Designing a small binder for polymerase delta-interacting protein 3

The target is the RNA recognition motif (RRM) domain of human polymerase delta-interacting protein 3.

Target sequence: TKMTVNNLHPRVTEEDIVELFCVCGALKRARLVHPGVAEVVFVKKDDAITAYKKYNNRCLDGQPMKCNLHMN

The design is a minibinder of 86 residues, starting from this sequence: SRDLLRGLKRDIYGRMARLMASPLVDADSADMMIAALTVLRFGVRAIKARPSLSRRQVERRVRRIRAKARRMLGEIRGKIEAKAAQ

Folding the sequences together gives this model.
Amino acid sequence: TKMTVNNLHPRVTEEDIVELFCVCGALKRARLVHPGVAEVVFVKKDDAITAYKKYNNRCLDGQPMKCNLHMN
Amino acid sequence: SRDLLRGLKRDIYGRMARLMASPLVDADSADMMIAALTVLRFGVRAIKARPSLSRRQVERRVRRIRAKARRMLGEIRGKIEAKAAQ
Repeated sequence: TKMTVNNLHPRVTEEDIVELFCVCGALKRARLVHPGVAEVVFVKKDDAITAYKKYNNRCLDGQPMKCNLHMN
Repeated sequence: SRDLLRGLKRDIYGRMARLMASPLVDADSADMMIAALTVLRFGVRAIKARPSLSRRQVERRVRRIRAKARRMLGEIRGKIEAKAAQ
């Protein structure tokens, strides 16, 4: 279960993404695809769903995060 | 020092993770949690940007960051506890 996070302020770092999302559960992977877009993969699907519900459309550094869940 | 910053991060992230486990966290609580993380992100960054700070100065800054982040997360915990009591 992969999540993409779009509309990130350019100053948001990969470390910021790891820190923000790891509070929702264990991560298999987190990376910036390019400035403004991140990819996050949780160990557990339920943690990804929780993170999506809690963070989607919430503002980080002045811009709402646009999260999407992608099933394999 | 790096130990002080690591301890600060571990403390605040642990508190955030425990709050995020609750189904009673609402949108306002999520916003405050992100704000607390932002306090931590920028506070740590500011300390790292000034390598000339003495250990005492770093300790003082860490205490202030920890207190502020804990206060914000404590407000969220209070809301969750009040909802659980209803």

The site on the target has a hydrophobic patch made of Leu20, Val23, Tyr55 and Leu60. Around it lie the acidic Glu15, Asp16, Glu19 and Asp61, and the basic Arg11, Lys54 and Arg58. The binder meets this surface with its first two helices and the loop between them.

All the structures and binding outcomes here are computed, not measured. Each mutant is made from, and compared with, the best design so far, called the template.

1. Q: In which direction, if any, does binding move on changing arginine 45 to lysine in the binder's second helix?

A: Predicted binding stays about level, and the template is kept. Binder Arg45 forms a salt bridge with target Asp16, and lysine forms the same bridge. Either positively charged side chain seems able to serve this acidic partner.

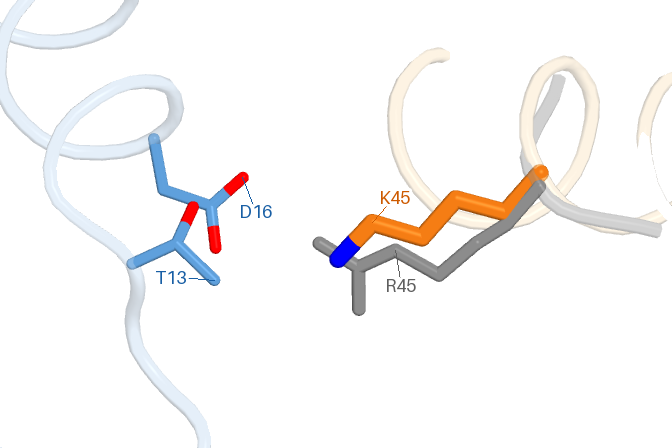
Arginine 45 to lysine, with the old side chain in gray, the new one in orange, and target residues Thr13 and Asp16 in blue. In every panel, a dashed line is a polar contact in that particular model; a bond that most other predictions lack is treated as absent in the text.

2. Q: Does changing isoleucine 34 to glutamine, in the second helix, give a stronger binder, a weaker binder or no change?

A: A far weaker binder is predicted, so isoleucine stays. Binder Ile34 rests against target Tyr55, Arg58 and Leu60. The mutant cannot be placed reliably on the target, so its contacts are unknown. A polar amide is probably a poor substitute for a branched hydrocarbon on this largely greasy surface.

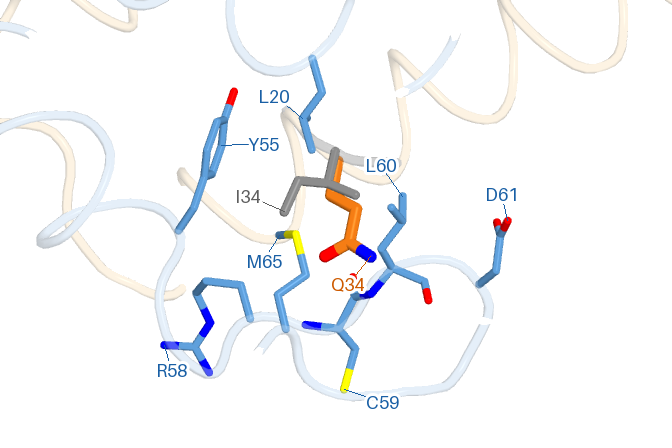
Isoleucine 34 to glutamine, overlaid on the template's pose, with target residues including Leu20, Tyr55, Arg58 and Leu60.

3. Q: What is the binding outcome of changing methionine 16 to alanine in the first helix?

A: A large predicted improvement, and this mutant becomes the template. Alanine touches target Val23 just as methionine does, and binder Leu37 now reaches Val23 too. The long methionine may crowd this spot, while a methyl group lets both helices settle around the valine. Alanine also suits a helix well.

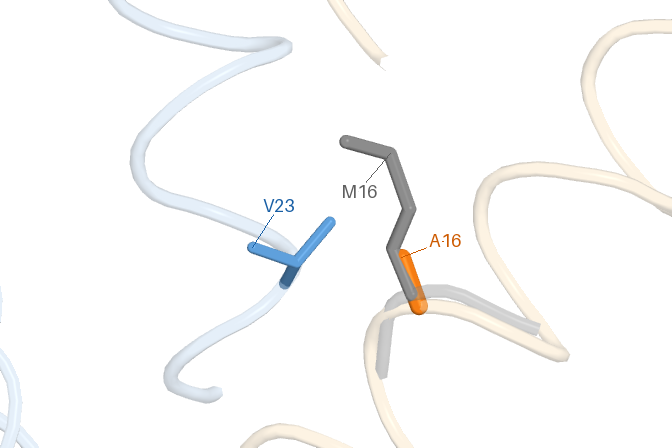
Methionine 16 to alanine, beside target Val23.

4. Q: Could changing serine 22 to phenylalanine, in the loop, cost the binder some of its grip?

A: Yes, the modelled grip loosens, and serine is retained. Both residues make a backbone hydrogen bond with target Lys54, and the ring adds no new contact. The contacts therefore do not explain the loss.

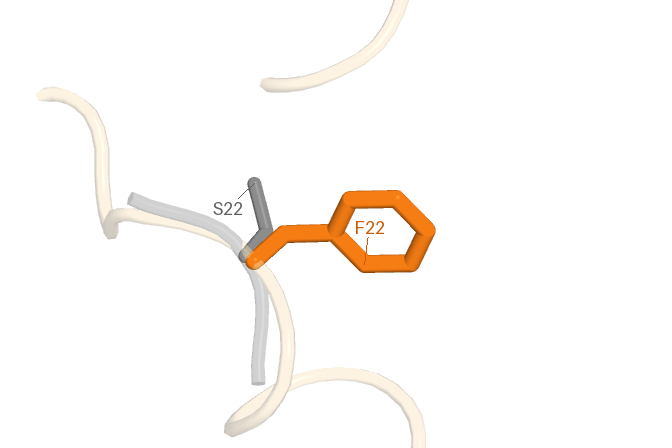
Serine 22 to phenylalanine, with no target residue near enough to be drawn.

5. Q: Is binding worse or better on changing methionine 20 to leucine in the first helix?

A: Worse, by prediction, so methionine stays. Binder Met20 lies against target Val23, Lys54 and Tyr55 and makes a backbone hydrogen bond with Lys54. Leucine touches target Val23, Cys24 and Lys54, but gives up Tyr55 and that bond. Binder Val25 gains a backbone bond to Lys54, while binder Leu37 loses target Leu20 and Val23. The branched leucine seems to fit differently from flexible methionine, disturbing the packing nearby.

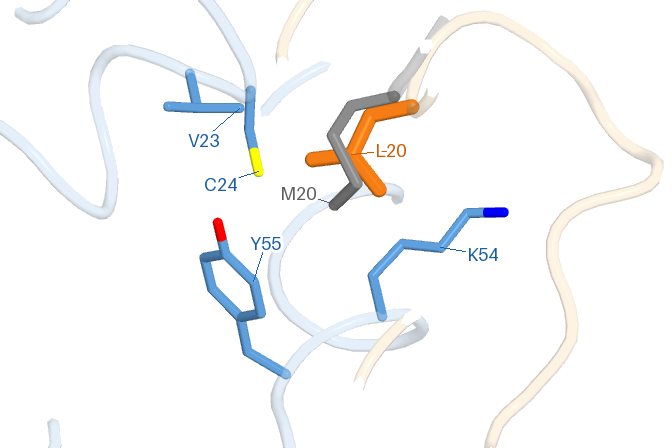
Methionine 20 to leucine, with target Val23, Cys24, Lys54 and Tyr55.

6. Q: True or false: changing alanine 30 to aspartate, in the second helix, alters binding very little.

A: False; predicted binding deteriorates sharply, and alanine is kept. Binder Ala30 sits against target Arg58, whereas aspartate contacts target Lys54 and forms a salt bridge with it. Meanwhile, binder Met20 and Ser22 lose their backbone hydrogen bonds with that lysine, and binder Val25 no longer touches it. The new charge pair appears to cost a more valuable set of interactions.

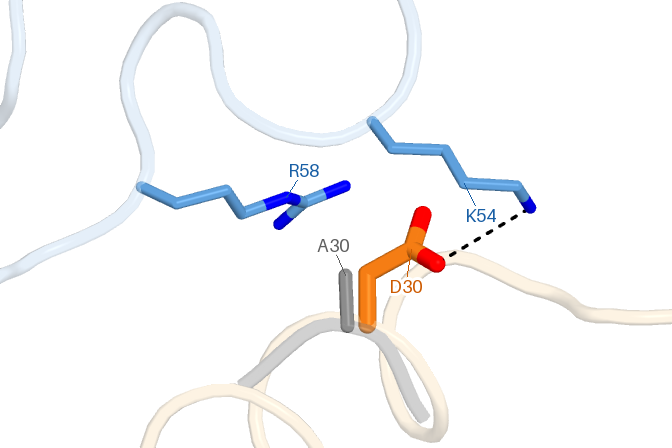
Alanine 30 to aspartate, with target Lys54 and Arg58.

7. Q: Which way, if at all, does binding shift on changing arginine 41 to leucine in the second helix?

A: Computed binding falls steeply, and the template stands. Binder Arg41 presses against target Asp16 and forms salt bridges with Asp16 and Asp61. Uncharged leucine touches target Glu19 instead. Binder Ala17 also loses target Val23, and binder Ile34 loses target Leu60. Leaving the aspartates without this positive partner is the likely main cost.

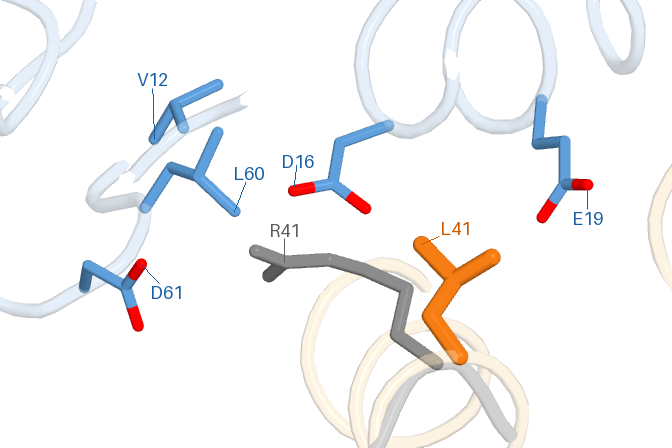
Arginine 41 to leucine, with target residues including Asp16, Glu19 and Asp61.

8. Q: Where does methionine 20 to tyrosine belong: stronger binder, weaker binder or no change?

A: It is a much weaker binder in the prediction, and is set aside. Tyrosine keeps target Val23 and Lys54, adds Cys24 and Thr50, and hydrogen bonds to the backbone of Ala51. But methionine's contact with target Tyr55 and its backbone bond with Lys54 disappear, and binder Ala17 and Leu37 lose target Val23. As with leucine, a different shape here seems to unsettle the neighbors.

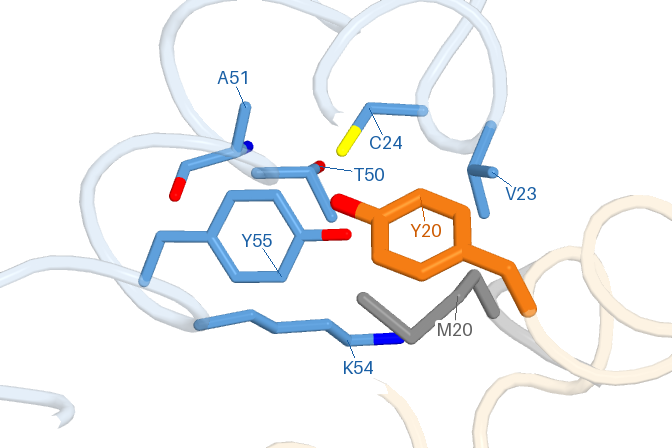
Methionine 20 to tyrosine, with target Val23, Cys24, Thr50, Ala51, Lys54 and Tyr55.

9. Q: What happens to binding on changing arginine 41 to histidine?

A: A large reduction is predicted, so arginine remains. The mutant's placement is too uncertain for its contacts to be read. Histidine is shorter than arginine and mostly uncharged at neutral pH, so it probably cannot replace the salt bridges with target Asp16 and Asp61.

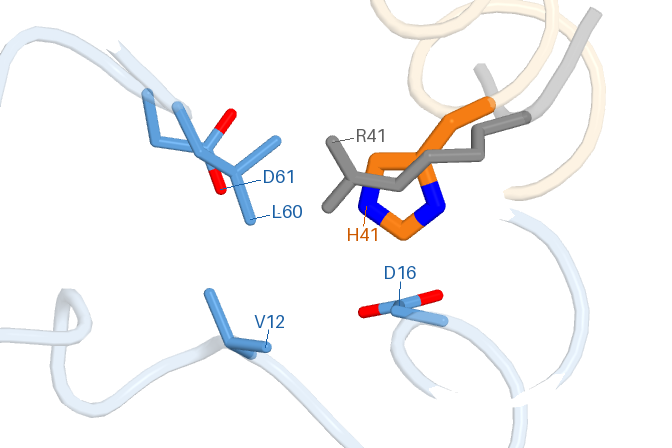
Arginine 41 to histidine, with target Val12, Asp16, Leu60 and Asp61.

10. Q: Could changing threonine 38 to serine, in the second helix, loosen the binder's grip?

A: No, the expected grip is about as before, and the template keeps threonine. Both side chains only graze target Leu60 and Asp61, which suggests that threonine's extra methyl group contributes little.

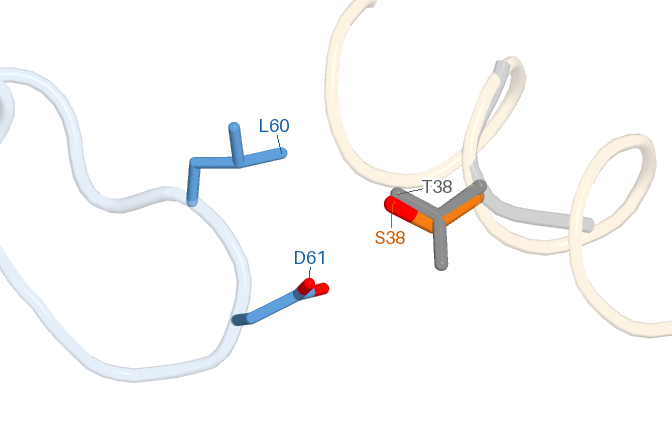
Threonine 38 to serine, with target Leu60 and Asp61.

11. Q: Is binding worse or better on changing tyrosine 13 to leucine in the first helix?

A: Better, by prediction, and this mutant becomes the template, carrying Ala16 with it. Binder Tyr13 leans on target Glu19 and hydrogen bonds to it. Leucine keeps the packing without the bond, so the contacts alone do not explain the gain. A hydrogen bond competing with water can be worth little, and leucine's preference for helices may help.

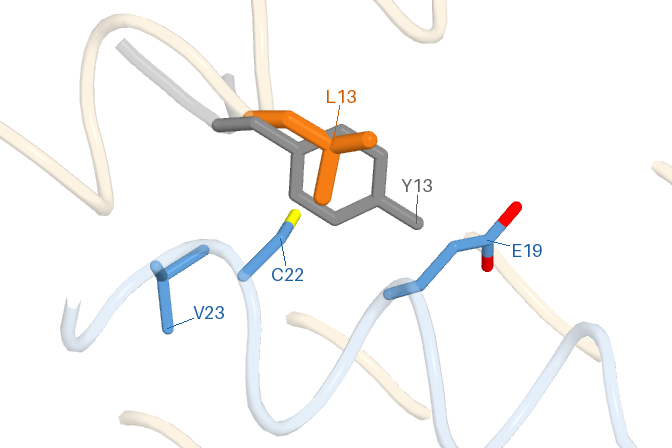
Tyrosine 13 to leucine, with target Glu19, Cys22 and Val23.

12. Q: True or false: compared with the template, changing arginine 41 to phenylalanine makes little difference to binding.

A: False; modelled binding is far worse, and arginine stays. The ring lies against target Asp16, Glu19 and Leu20, but the salt bridges with Asp16 and Asp61 are gone. Leucine, histidine and phenylalanine all fare badly here, pointing to a need for arginine's charge and reach that packing cannot meet.

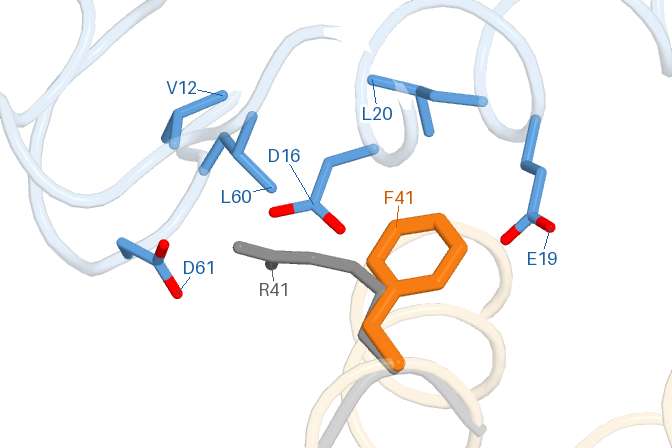
Arginine 41 to phenylalanine, with target residues including Asp16, Glu19, Leu20 and Asp61.

13. Q: In which direction, if any, does changing threonine 38 to asparagine move binding?

A: Predicted binding moves in no clear direction, and the template is unchanged. Like threonine, asparagine only brushes target Leu60 and Asp61. Binder Arg41 comes near the similarly charged target Arg11, and binder Ile34 loses target Leu60, with no evident net cost.

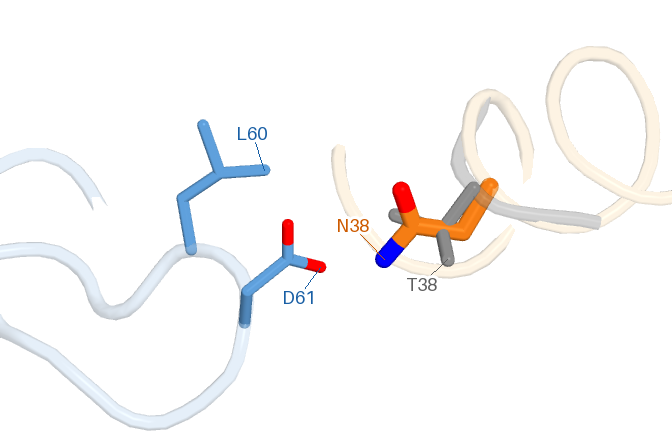
Threonine 38 to asparagine, with target Leu60 and Asp61.

14. Q: Does changing threonine 38 to tyrosine make a stronger binder, a weaker binder or no difference?

A: A weaker binder is predicted, so threonine is kept. Where threonine hardly reaches the target, tyrosine packs against target Leu60 and Asp61 and hydrogen bonds to the side chain and backbone of Asp61. However, binder Ile34 loses target Leu60, and binder Phe42 loses target Arg11. Asparagine sheds the same Ile34 contact without harm, so wider crowding by the large ring is the more plausible cause.

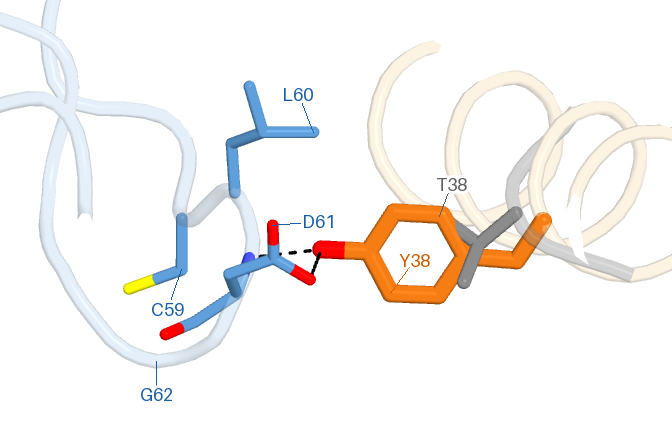
Threonine 38 to tyrosine, with target Cys59, Leu60, Asp61 and Gly62.

15. Q: What is the binding outcome of changing lysine 9 to leucine in the first helix?

A: No meaningful shift is predicted, and lysine stays. Binder Lys9 forms salt bridges with target Glu15 and Glu19, while leucine just skims Glu19. Binder Lys48 picks up a salt bridge with Glu15, which may offset the loss.

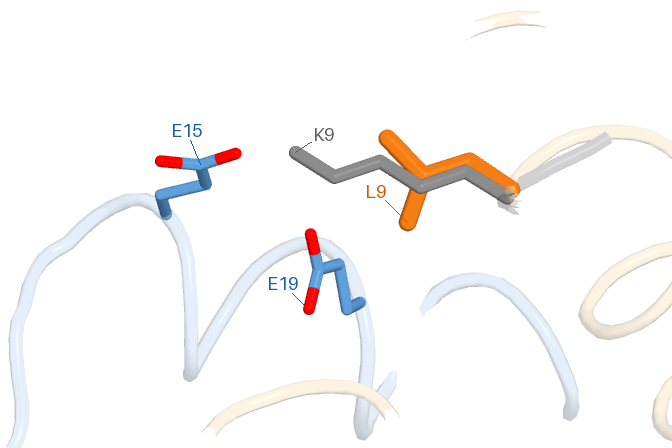
Lysine 9 to leucine, with target Glu15 and Glu19.

16. Q: Could changing alanine 17 to arginine, in the first helix, cost the binder some grip?

A: No, the computed grip stays much the same, and alanine is retained. Both residues contact target Val23, and arginine gains no salt bridge. There seems to be room for a long side chain here, but no reward for this one.

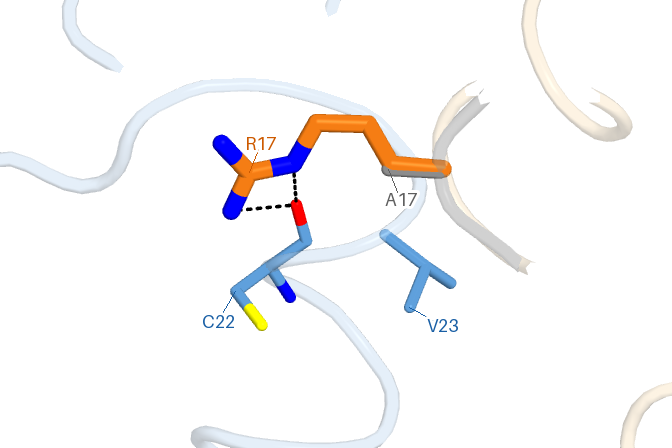
Alanine 17 to arginine, with target Cys22 and Val23.

The best design overall is mutant 11, which combines methionine 16 to alanine with tyrosine 13 to leucine. Its predicted binding is far better than that of the starting design, and its interface is modelled with confidence.

Final sequence: SRDLLRGLKRDILGRAARLMASPLVDADSADMMIAALTVLRFGVRAIKARPSLSRRQVERRVRRIRAKARRMLGEIRGKIEAKAAQ

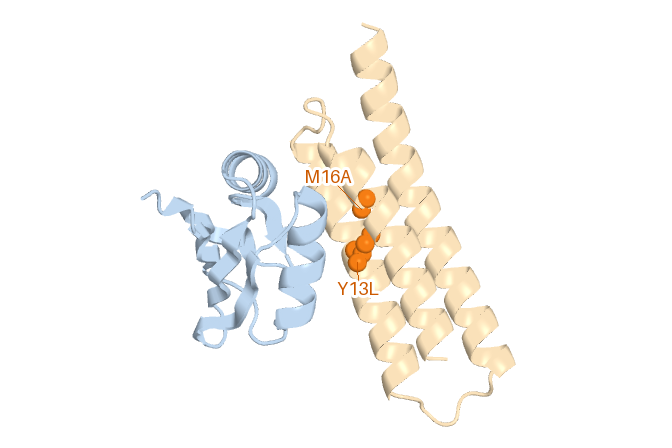
The whole final complex, with the target in pale blue, the binder in pale orange, and the changed side chains, Leu13 and Ala16, as orange spheres.

Against this target, the predictions favor a binder that fits the hydrophobic patch closely and pairs with the aspartates beside it. Binder positions 20, 34 and 41 appear to carry the interface. Position 20 does best with flexible methionine across target Val23, Lys54 and Tyr55. Position 34 favors hydrophobic isoleucine against target Tyr55, Arg58 and Leu60, and position 41 favors long, positive arginine bridging target Asp16 and Asp61.

Around these, the predictions prefer a small residue at binder position 16 and leucine over tyrosine at 13, with serine kept at 22 and alanine at 30. Positions 9, 17 and 45 tolerate the changes tried, and 38 accepts small polar residues. The things to avoid are removing the charge at 41, making 34 polar, adding an acid at 30, branching at 20, and placing aromatic rings at 20, 22 or 38. Extra contacts tend not to improve predicted binding when they displace existing ones, especially those around target Val23 and Lys54.